Scientist: This site on a resolvase sets a patch of aromatic and aliphatic side chains beside charged and polar loops. How does a minibinder cover the oily part while accommodating groups that prefer water?

The target is: MRIYAYIRINPNIDDLQKEKESFISVLASFNHKIHPNRIIIELVSVDKSITIRNIFFNLINYSLEEGDFLIVKGIDCLGNSFKEILSTIILIEKKKIKLIILDYANGELKGDIKNSFIHFIEMGFFFEKLFISDQSVQKNYRLSKKVGRPEKLTNDQKQDVINKFKKGFSVYSLAKDLAVSRTVIQRVIEKSND

The starting binder is: SRAEELVREGALRFRPARTPLEQKQVLDLVLFAARKEMQRIERDGGDPEAERRAYRGLREALEVVAVLVPGFTAEDIERTIEAFRRRYRR

Folding the sequences together gives this model.
């Protein structure tokens, strides 16, 4: 049985070494058998999708095997939104990897712990709605579904397009996923080469 | 008021946080959502109106926390907002 531990740390954090040591200390109090080479640290902002957190992406898709334990510090390690966090948990479960979220519980995310966690994330969706900062954006999205689609991508969406394109996603699939024209996607890709 | 409606909705849907861990978990949910929104606003150009709306949302969310977390006071709300404002650009 192998145990991997992962933490996402903001690249501009004031004291990176303190954050690393804090995580290692918590892991030691939890399980003394975690090999240092299996304690994985990624410097990436919390607003970045799993698809562009390269260390985590490679960990769950290529390094972890069925039956392995994955210990993450908090829910921010699993996604940049509550929807992505749930999608990541579903993927981990599908790969038959055993998940522990230390800031949530000291036990594997299954059975009663998982049921309580799903209820906890439901509360997260409630809070997330309080931060929808522009109801005109929400209204425009609904109108664009009736009339057409928005032709402008956010900076986060542009970065996601660039990274997915590098990983082999087609311009066509990216355009359909974001409900924009292929020209918008092509412009983003062309601008990234300048 | 909108805050009173949100507090009532939260209180009806969610049970109070009873342990120190549960209390931390509830606050961590709010701060996760707030940090993500502020970073998006900064990345999209730092629109002051969007920031004001996000801080309004943060206050509303912390008022719900005060219902769900025994001992989380109005003073804790103000302290949390001030600490968050100081650190969101890190």
């Amino acid at each position: 049985m192998r145990i991997y531990a992962y933490i996402r740390i903001n690249p501009n954090i004031d004291d990176l070494q303190k954050e690393k040591e804090s995580f290692i200390s918590v892991l030691a109090s939890f399980n003394h058998k975690i090999h240092p080479n299996r304690i994985i640290i990624e410097l990436v902002s919390v607003d970045k999708s799993i698809t562009i957190r390269n260390i985590f992406f490679n960990l769950i898709n290529y390094s972890l095997e069925e039956g392995d334990f994955l210990i993450v510090k908090g829910i921010d390690c699993l996604g940049n939104s509550f929807k992505e966090i749930l999608s990541t948990i579903i993927l981990i479960e599908k790969k038959k990897i055993k998940l522990i979220i230390l800031d949530y519980a000291n036990g594997e995310l299954k059975g009663d712990i998982k049921n309580s966690f799903i209820h906890f994330i439901e509360m997260g969706f409630f809070f997330e709605k309080l931060f929808i900062s522009d109801q005109s954006v929400q209204k425009n999205y609904r109108l664009s579904k009736k009339v057409g689609r928005p032709e402008k991508l956010t900076n986060d969406q542009k970065q996601d397009v660039i990274n997915k394109f590098k990983k082999g996603f087609s311009v066509y699939s990216l355009a359909k996923d974001l409900a924009v024209s292929r020209t918008v996607i092509q412009r983003v890709i062309e601008k990234s080469n300048d | 008021s909108r805050a009173e409606e949100l507090v009532r909705e939260g209180a009806l849907r969610f049970r109070p946080a009873r342990t120190p861990l549960e209390q931390k978990q509830v606050l961590d949910l709010v701060l996760f959502a707030a940090r993500k929104e502020m970073q998006r606003i900064e990345r999209d150009g730092g629109d002051p109106e969007a920031e004001r709306r996000a801080y309004r949302g943060l206050r509303e969310a912390l008022e719900v926390v005060a219902v769900l977390v025994p001992g989380f006071t109005a003073e804790d709300i103000e302290r949390t907002i001030e600490a968050f404002r100081r650190r969101y650009r890190r």

Colleague: We can judge each swap against the baseline, the best design so far. All structures and outcomes here are a model's predictions, not laboratory measurements.

Scientist: Binder Glu9, in helix 1, rests on target Phe126. Say we swap Glu9 to Lys. Gain, loss or no real change in predicted binding?

Colleague: No real change. Lys9 finds no steady partner, suggesting that the old contact is dispensable. The baseline stays.

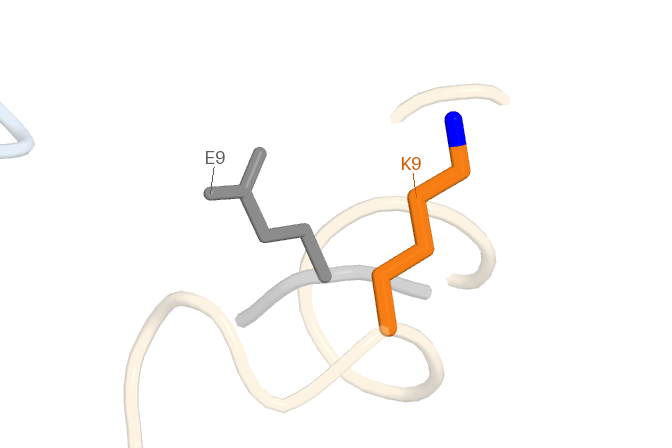
Glu9 to Lys, with the old side chain gray and the new orange; target residues, blue in other close-ups, are too distant to draw. Throughout, dashed lines are the polar contacts of just the one model drawn; the description keeps to bonds found in a majority of the models.

Scientist: Binder Leu29, in helix 2, nestles among target Phe82, Phe120, Met123, Gly124 and Phe127. Is the binder worse after Leu29 to Val?

Colleague: No, it is predicted to bind about the same. Valine reaches all but Gly124, so a smaller hydrophobe apparently suffices. Leu29 stays.

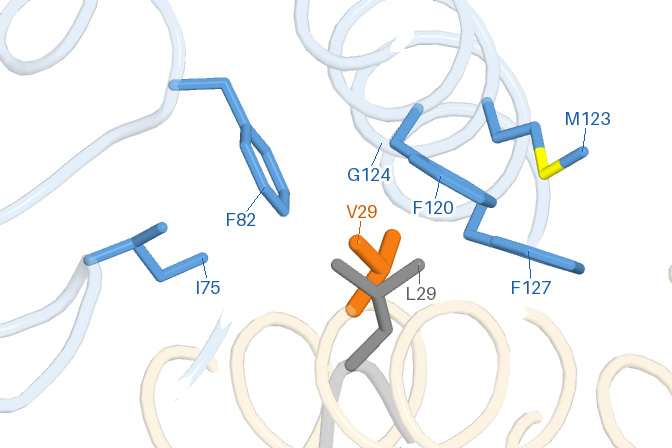
Leu29 to Val, with target Phe82, Phe120, Met123, Gly124 and Phe127.

Scientist: Neighboring Val30 lies against target Phe127. Would Val30 to Tyr be expected to raise or lower binding?

Colleague: Lower it, most likely by a lot. Tyrosine still meets Phe127, but the pose shifts and binder Val26 and Leu29 lose contacts. The ring is probably too bulky.

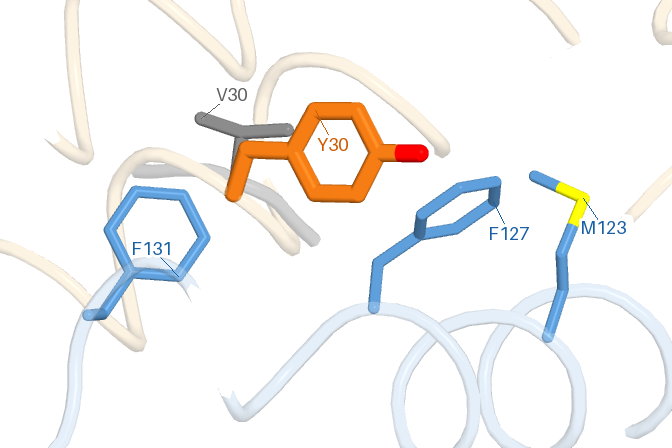
Val30 to Tyr, with target Met123, Phe127 and Phe131.

Scientist: Binder Ala74, in helix 4, has no steady target contact. Is Ala74 to Ser tolerated without loss of affinity?

Colleague: Yes, with predicted affinity unchanged. Serine also sits outside the interface, which probably explains it. Ala74 stays.

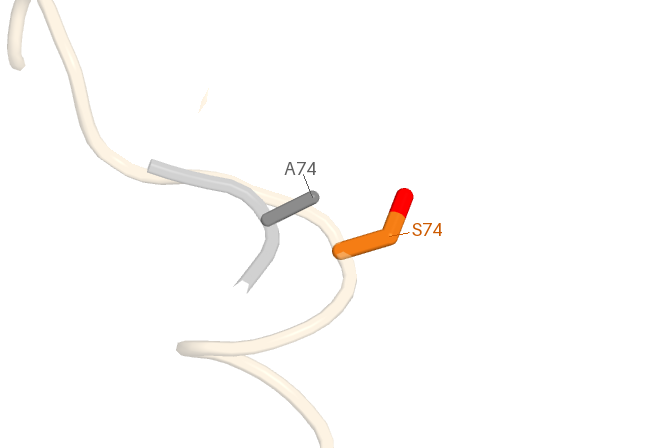
Ala74 to Ser, with no target residue near enough to draw.

Scientist: Back to binder Val30, on target Phe127. Does the Val30 to Leu variant bind less or more avidly?

Colleague: About equally, as modelled, so Val30 stays. Leucine touches target Phe127 and Phe131, and its flexible chain presumably fits where tyrosine's ring cannot.

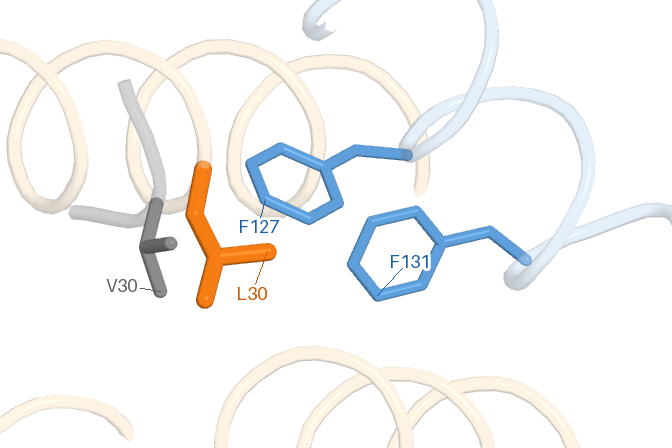
Val30 to Leu, with target Phe127 and Phe131.

Scientist: Binder Ala61, in helix 3, also meets target Phe127. True or false: Ala61 to Val would favor binding.

Colleague: False; it is predicted to disfavor binding. Valine adds target Leu130 and Phe131, but binder Leu29 loses Phe127. The extra bulk may disturb nearby packing.

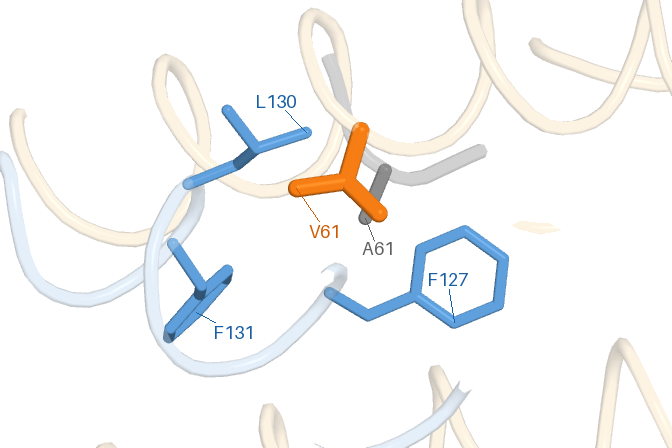
Ala61 to Val, with target Phe127, Leu130 and Phe131.

Scientist: Binder Gln25, in helix 2, hydrogen-bonds to target Tyr104's backbone and leans on Tyr104 and Phe120. Gain, loss or no real change from Gln25 to Arg?

Colleague: A predicted gain, and Arg25 joins the baseline. The contacts are the same, so they don't explain it. Attraction to nearby target Asp103 is one possibility.

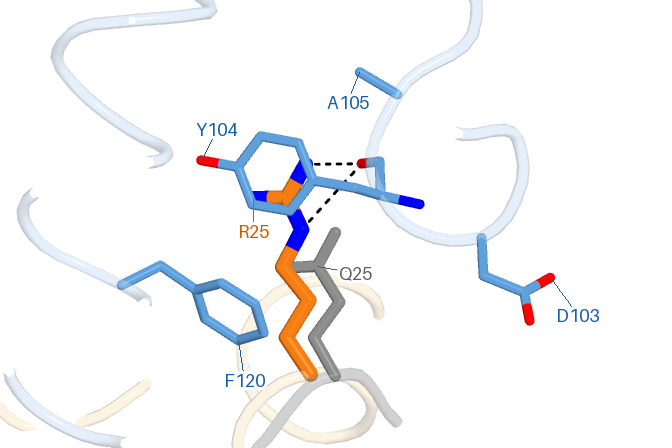
Gln25 to Arg, with target Asp103, Tyr104, Ala105 and Phe120.

Scientist: Farther along helix 2, Gln39 hydrogen-bonds to target Ser45 and Val46's backbone, and touches Val46 and Asp47. Is the binder worse after Gln39 to Trp?

Colleague: No, predicted binding is about the same. Tryptophan keeps only Asp47, so those hydrogen bonds seem to contribute little. Gln39 stays.

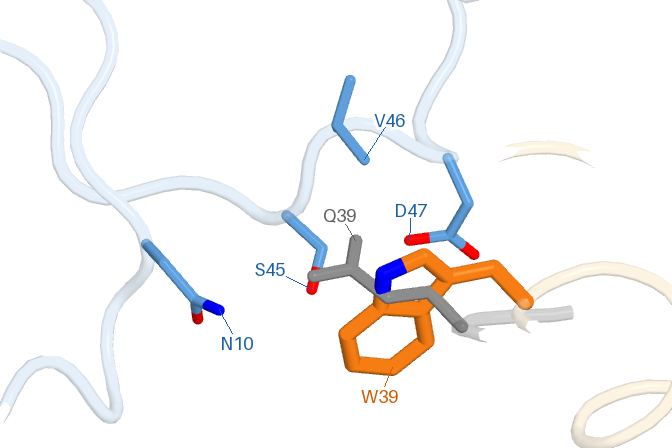
Gln39 to Trp, with target Ser45, Val46 and Asp47.

Scientist: Starting from those same glutamine contacts, would Gln39 to Val raise or lower binding?

Colleague: Neither, by the prediction, and the baseline holds. Valine too touches only target Asp47. This position appears indifferent to size.

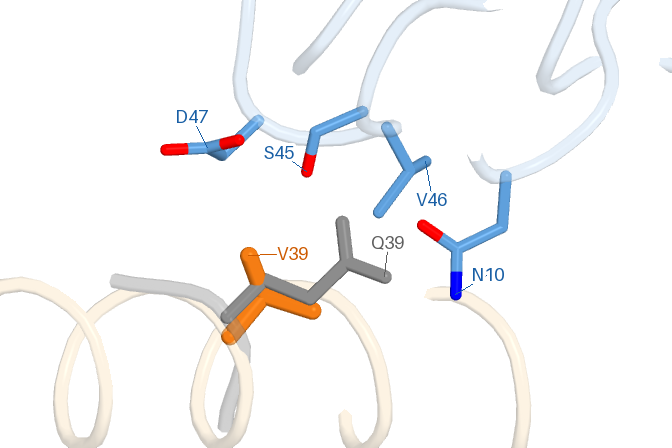
Gln39 to Val, with target Ser45, Val46 and Asp47.

Scientist: Binder Arg43, late in helix 2, forms a salt bridge with target Asp47 but sits near the positive Lys48. Is Arg43 to Asp tolerated?

Colleague: Yes, and predicted affinity even improves, so Asp43 is carried forward. It pairs with Lys48 while lying near the negative Asp47. That pairing may suit the loop better, though binder Gln39 also rearranges its contacts.

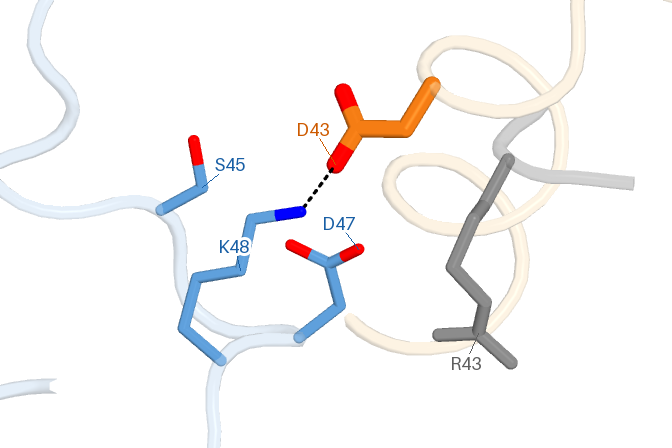
Arg43 to Asp, with target Ser45, Asp47 and Lys48.

Scientist: Binder Leu29 sits among the target's phenylalanines and Met123. Does the Leu29 to Lys variant bind less or more avidly?

Colleague: Far less avidly in the prediction, which yields no reliable pose. Since valine is tolerated, the likely cost is burying a charge in an oily pocket.

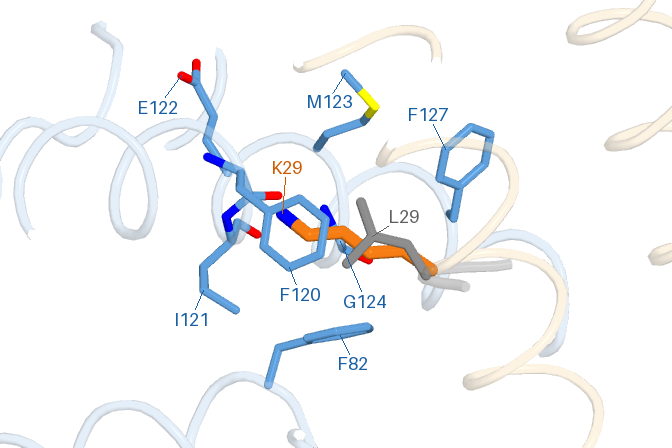
Leu29 to Lys, overlaid on the earlier pose, with target Phe82, Phe120, Met123 and Phe127.

Scientist: Binder Glu60, in helix 3, just grazes target Leu130. True or false: Glu60 to Asp would favor binding.

Colleague: False; computed binding is unaffected. Aspartate brushes Leu130 too, probably too lightly to matter. Glu60 stays.

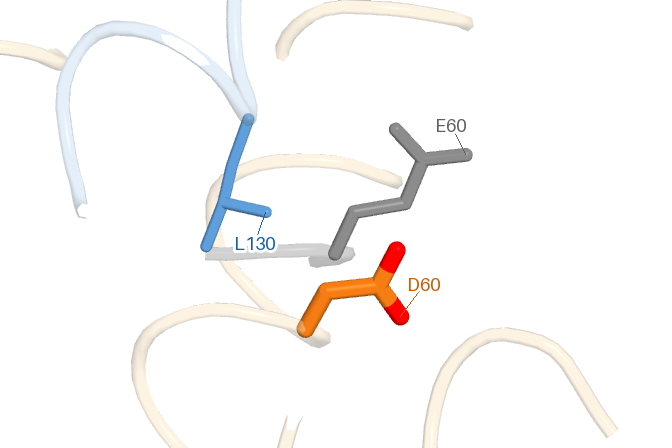
Glu60 to Asp, with target Leu130.

Scientist: Binder Lys36, in helix 2, now rests against target Asp47. Say we swap Lys36 to Gln. Gain, loss or no real change?

Colleague: A predicted loss. Glutamine hydrogen-bonds to target Asn80's backbone, but binder Asp43 loses its salt bridge and Leu29 leaves target Phe127. Those losses may outweigh the new bond.

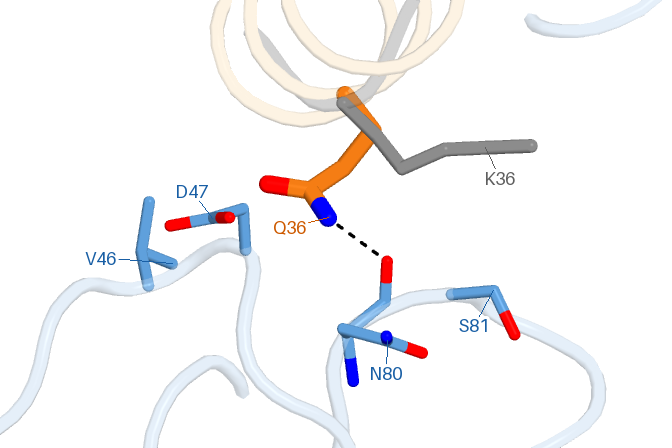
Lys36 to Gln, with target Val46, Asp47, Asn80 and Ser81.

Scientist: Binder Asp28, also in helix 2, skims target Asp103. Is the binder worse after Asp28 to Ser?

Colleague: No, it is expected to bind about the same. The pose shifts and serine grazes target Phe120, but neither light contact seems important. Asp28 stays.

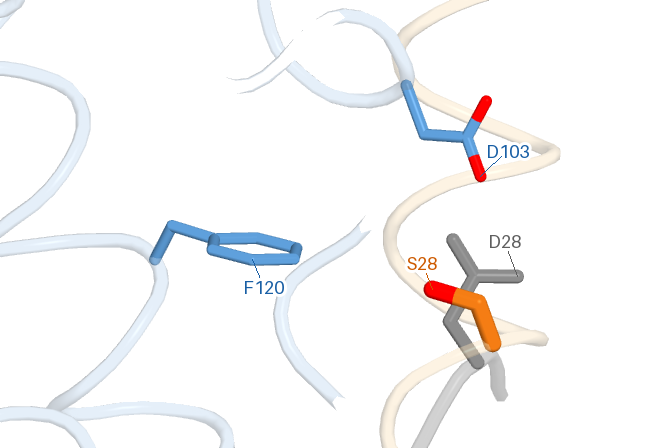
Asp28 to Ser, with target Asp103 and Phe120.

Scientist: Binder Arg25 bonds to target Tyr104's backbone and lies against Tyr104 and Phe120. Would Arg25 to Ile raise or lower predicted binding?

Colleague: Lower it, most likely. Isoleucine touches target Tyr104 and Phe117, but its side chain cannot donate the hydrogen bond that glutamine and arginine share. That may be the cost, along with packing lost by binder Val26 and Leu29.

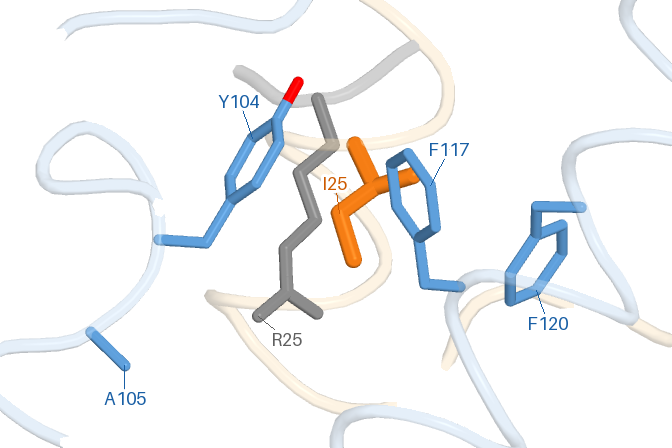
Arg25 to Ile, with target Tyr104, Ala105, Phe117 and Phe120.

Scientist: Midway along helix 2, Phe32 sits among target Val46, Ile75, Asp76, Asn80, Ser81, Phe82 and Ile85. Is Phe32 to Trp tolerated?

Colleague: No, predicted affinity falls sharply. Tryptophan keeps Ile75, Asp76, Phe82 and Ile85 but loses the rest, suggesting that the larger ring cannot seat the same way.

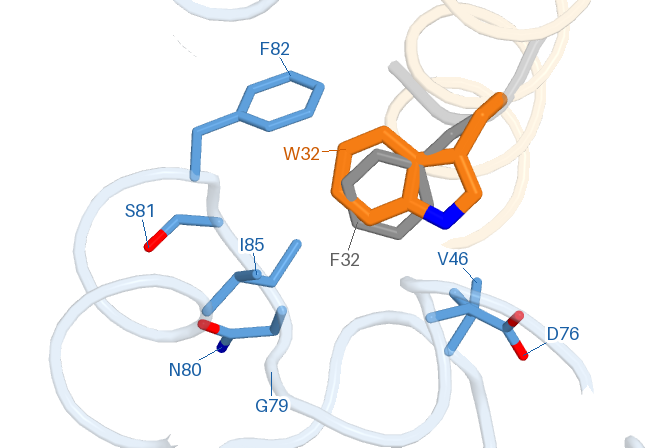
Phe32 to Trp, with target Val46, Asp76, Asn80, Ser81, Phe82 and Ile85.

Scientist: Binder Glu42, late in helix 2, has no steady target partner. Does the Glu42 to Leu variant bind less or more avidly?

Colleague: More avidly, as modelled, and Leu42 joins the baseline. It has no steady partner either, so direct contacts don't explain the gain. Elsewhere, binder Lys36 picks up target Val46, and binder Arg90 loses its salt bridge to target Asp14. Removing a negative charge beside Asp43 might steady the helix.

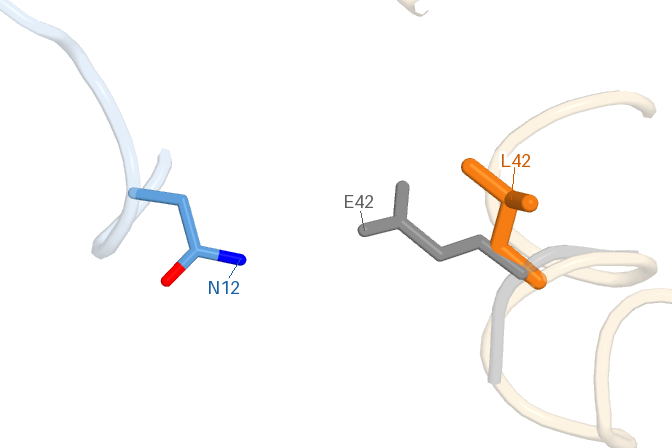
Glu42 to Leu, with target Asn12.

Scientist: Which design is best across these trials?

Colleague: The one combining Gln25 to Arg, Arg43 to Asp and Glu42 to Leu. It has a confidently modelled interface and is predicted to bind far better than the start.

Its sequence is: SRAEELVREGALRFRPARTPLEQKRVLDLVLFAARKEMQRILDDGGDPEAERRAYRGLREALEVVAVLVPGFTAEDIERTIEAFRRRYRR

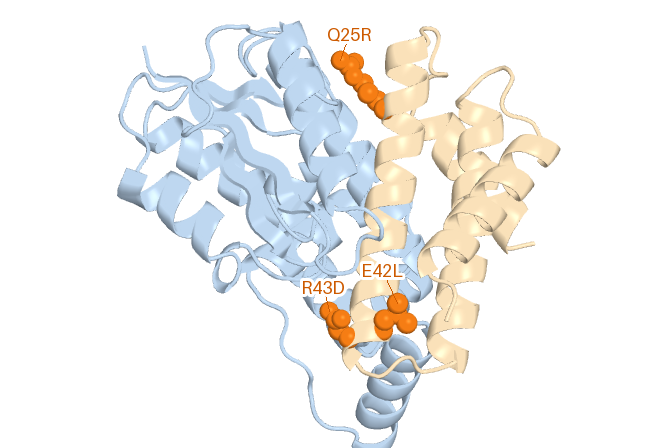
The final complex, with the target pale blue, the binder pale orange and the side chains that differ from the start as orange spheres.

Scientist: So what does this target want from a binder?

Colleague: The predictions favor a closely fitted hydrophobic face on helix 2. That means leucine or valine at binder position 29, a modest aliphatic residue at 30 against target Phe127, and phenylalanine at 32 beside target Phe82 and Ile85, backed by a small alanine at 61 in helix 3. Around that core, they favor a hydrogen-bond donor at 25, preferably arginine, with lysine at 36, leucine at 42 and aspartate at 43 facing target Lys48.

Binder positions 9, 28, 39, 60 and 74 tolerate the swaps tried. The predictions disfavor a buried charge at 29, isoleucine at 25, glutamine at 36, and oversized replacements in the core: tyrosine at 30, tryptophan at 32 or even valine at 61.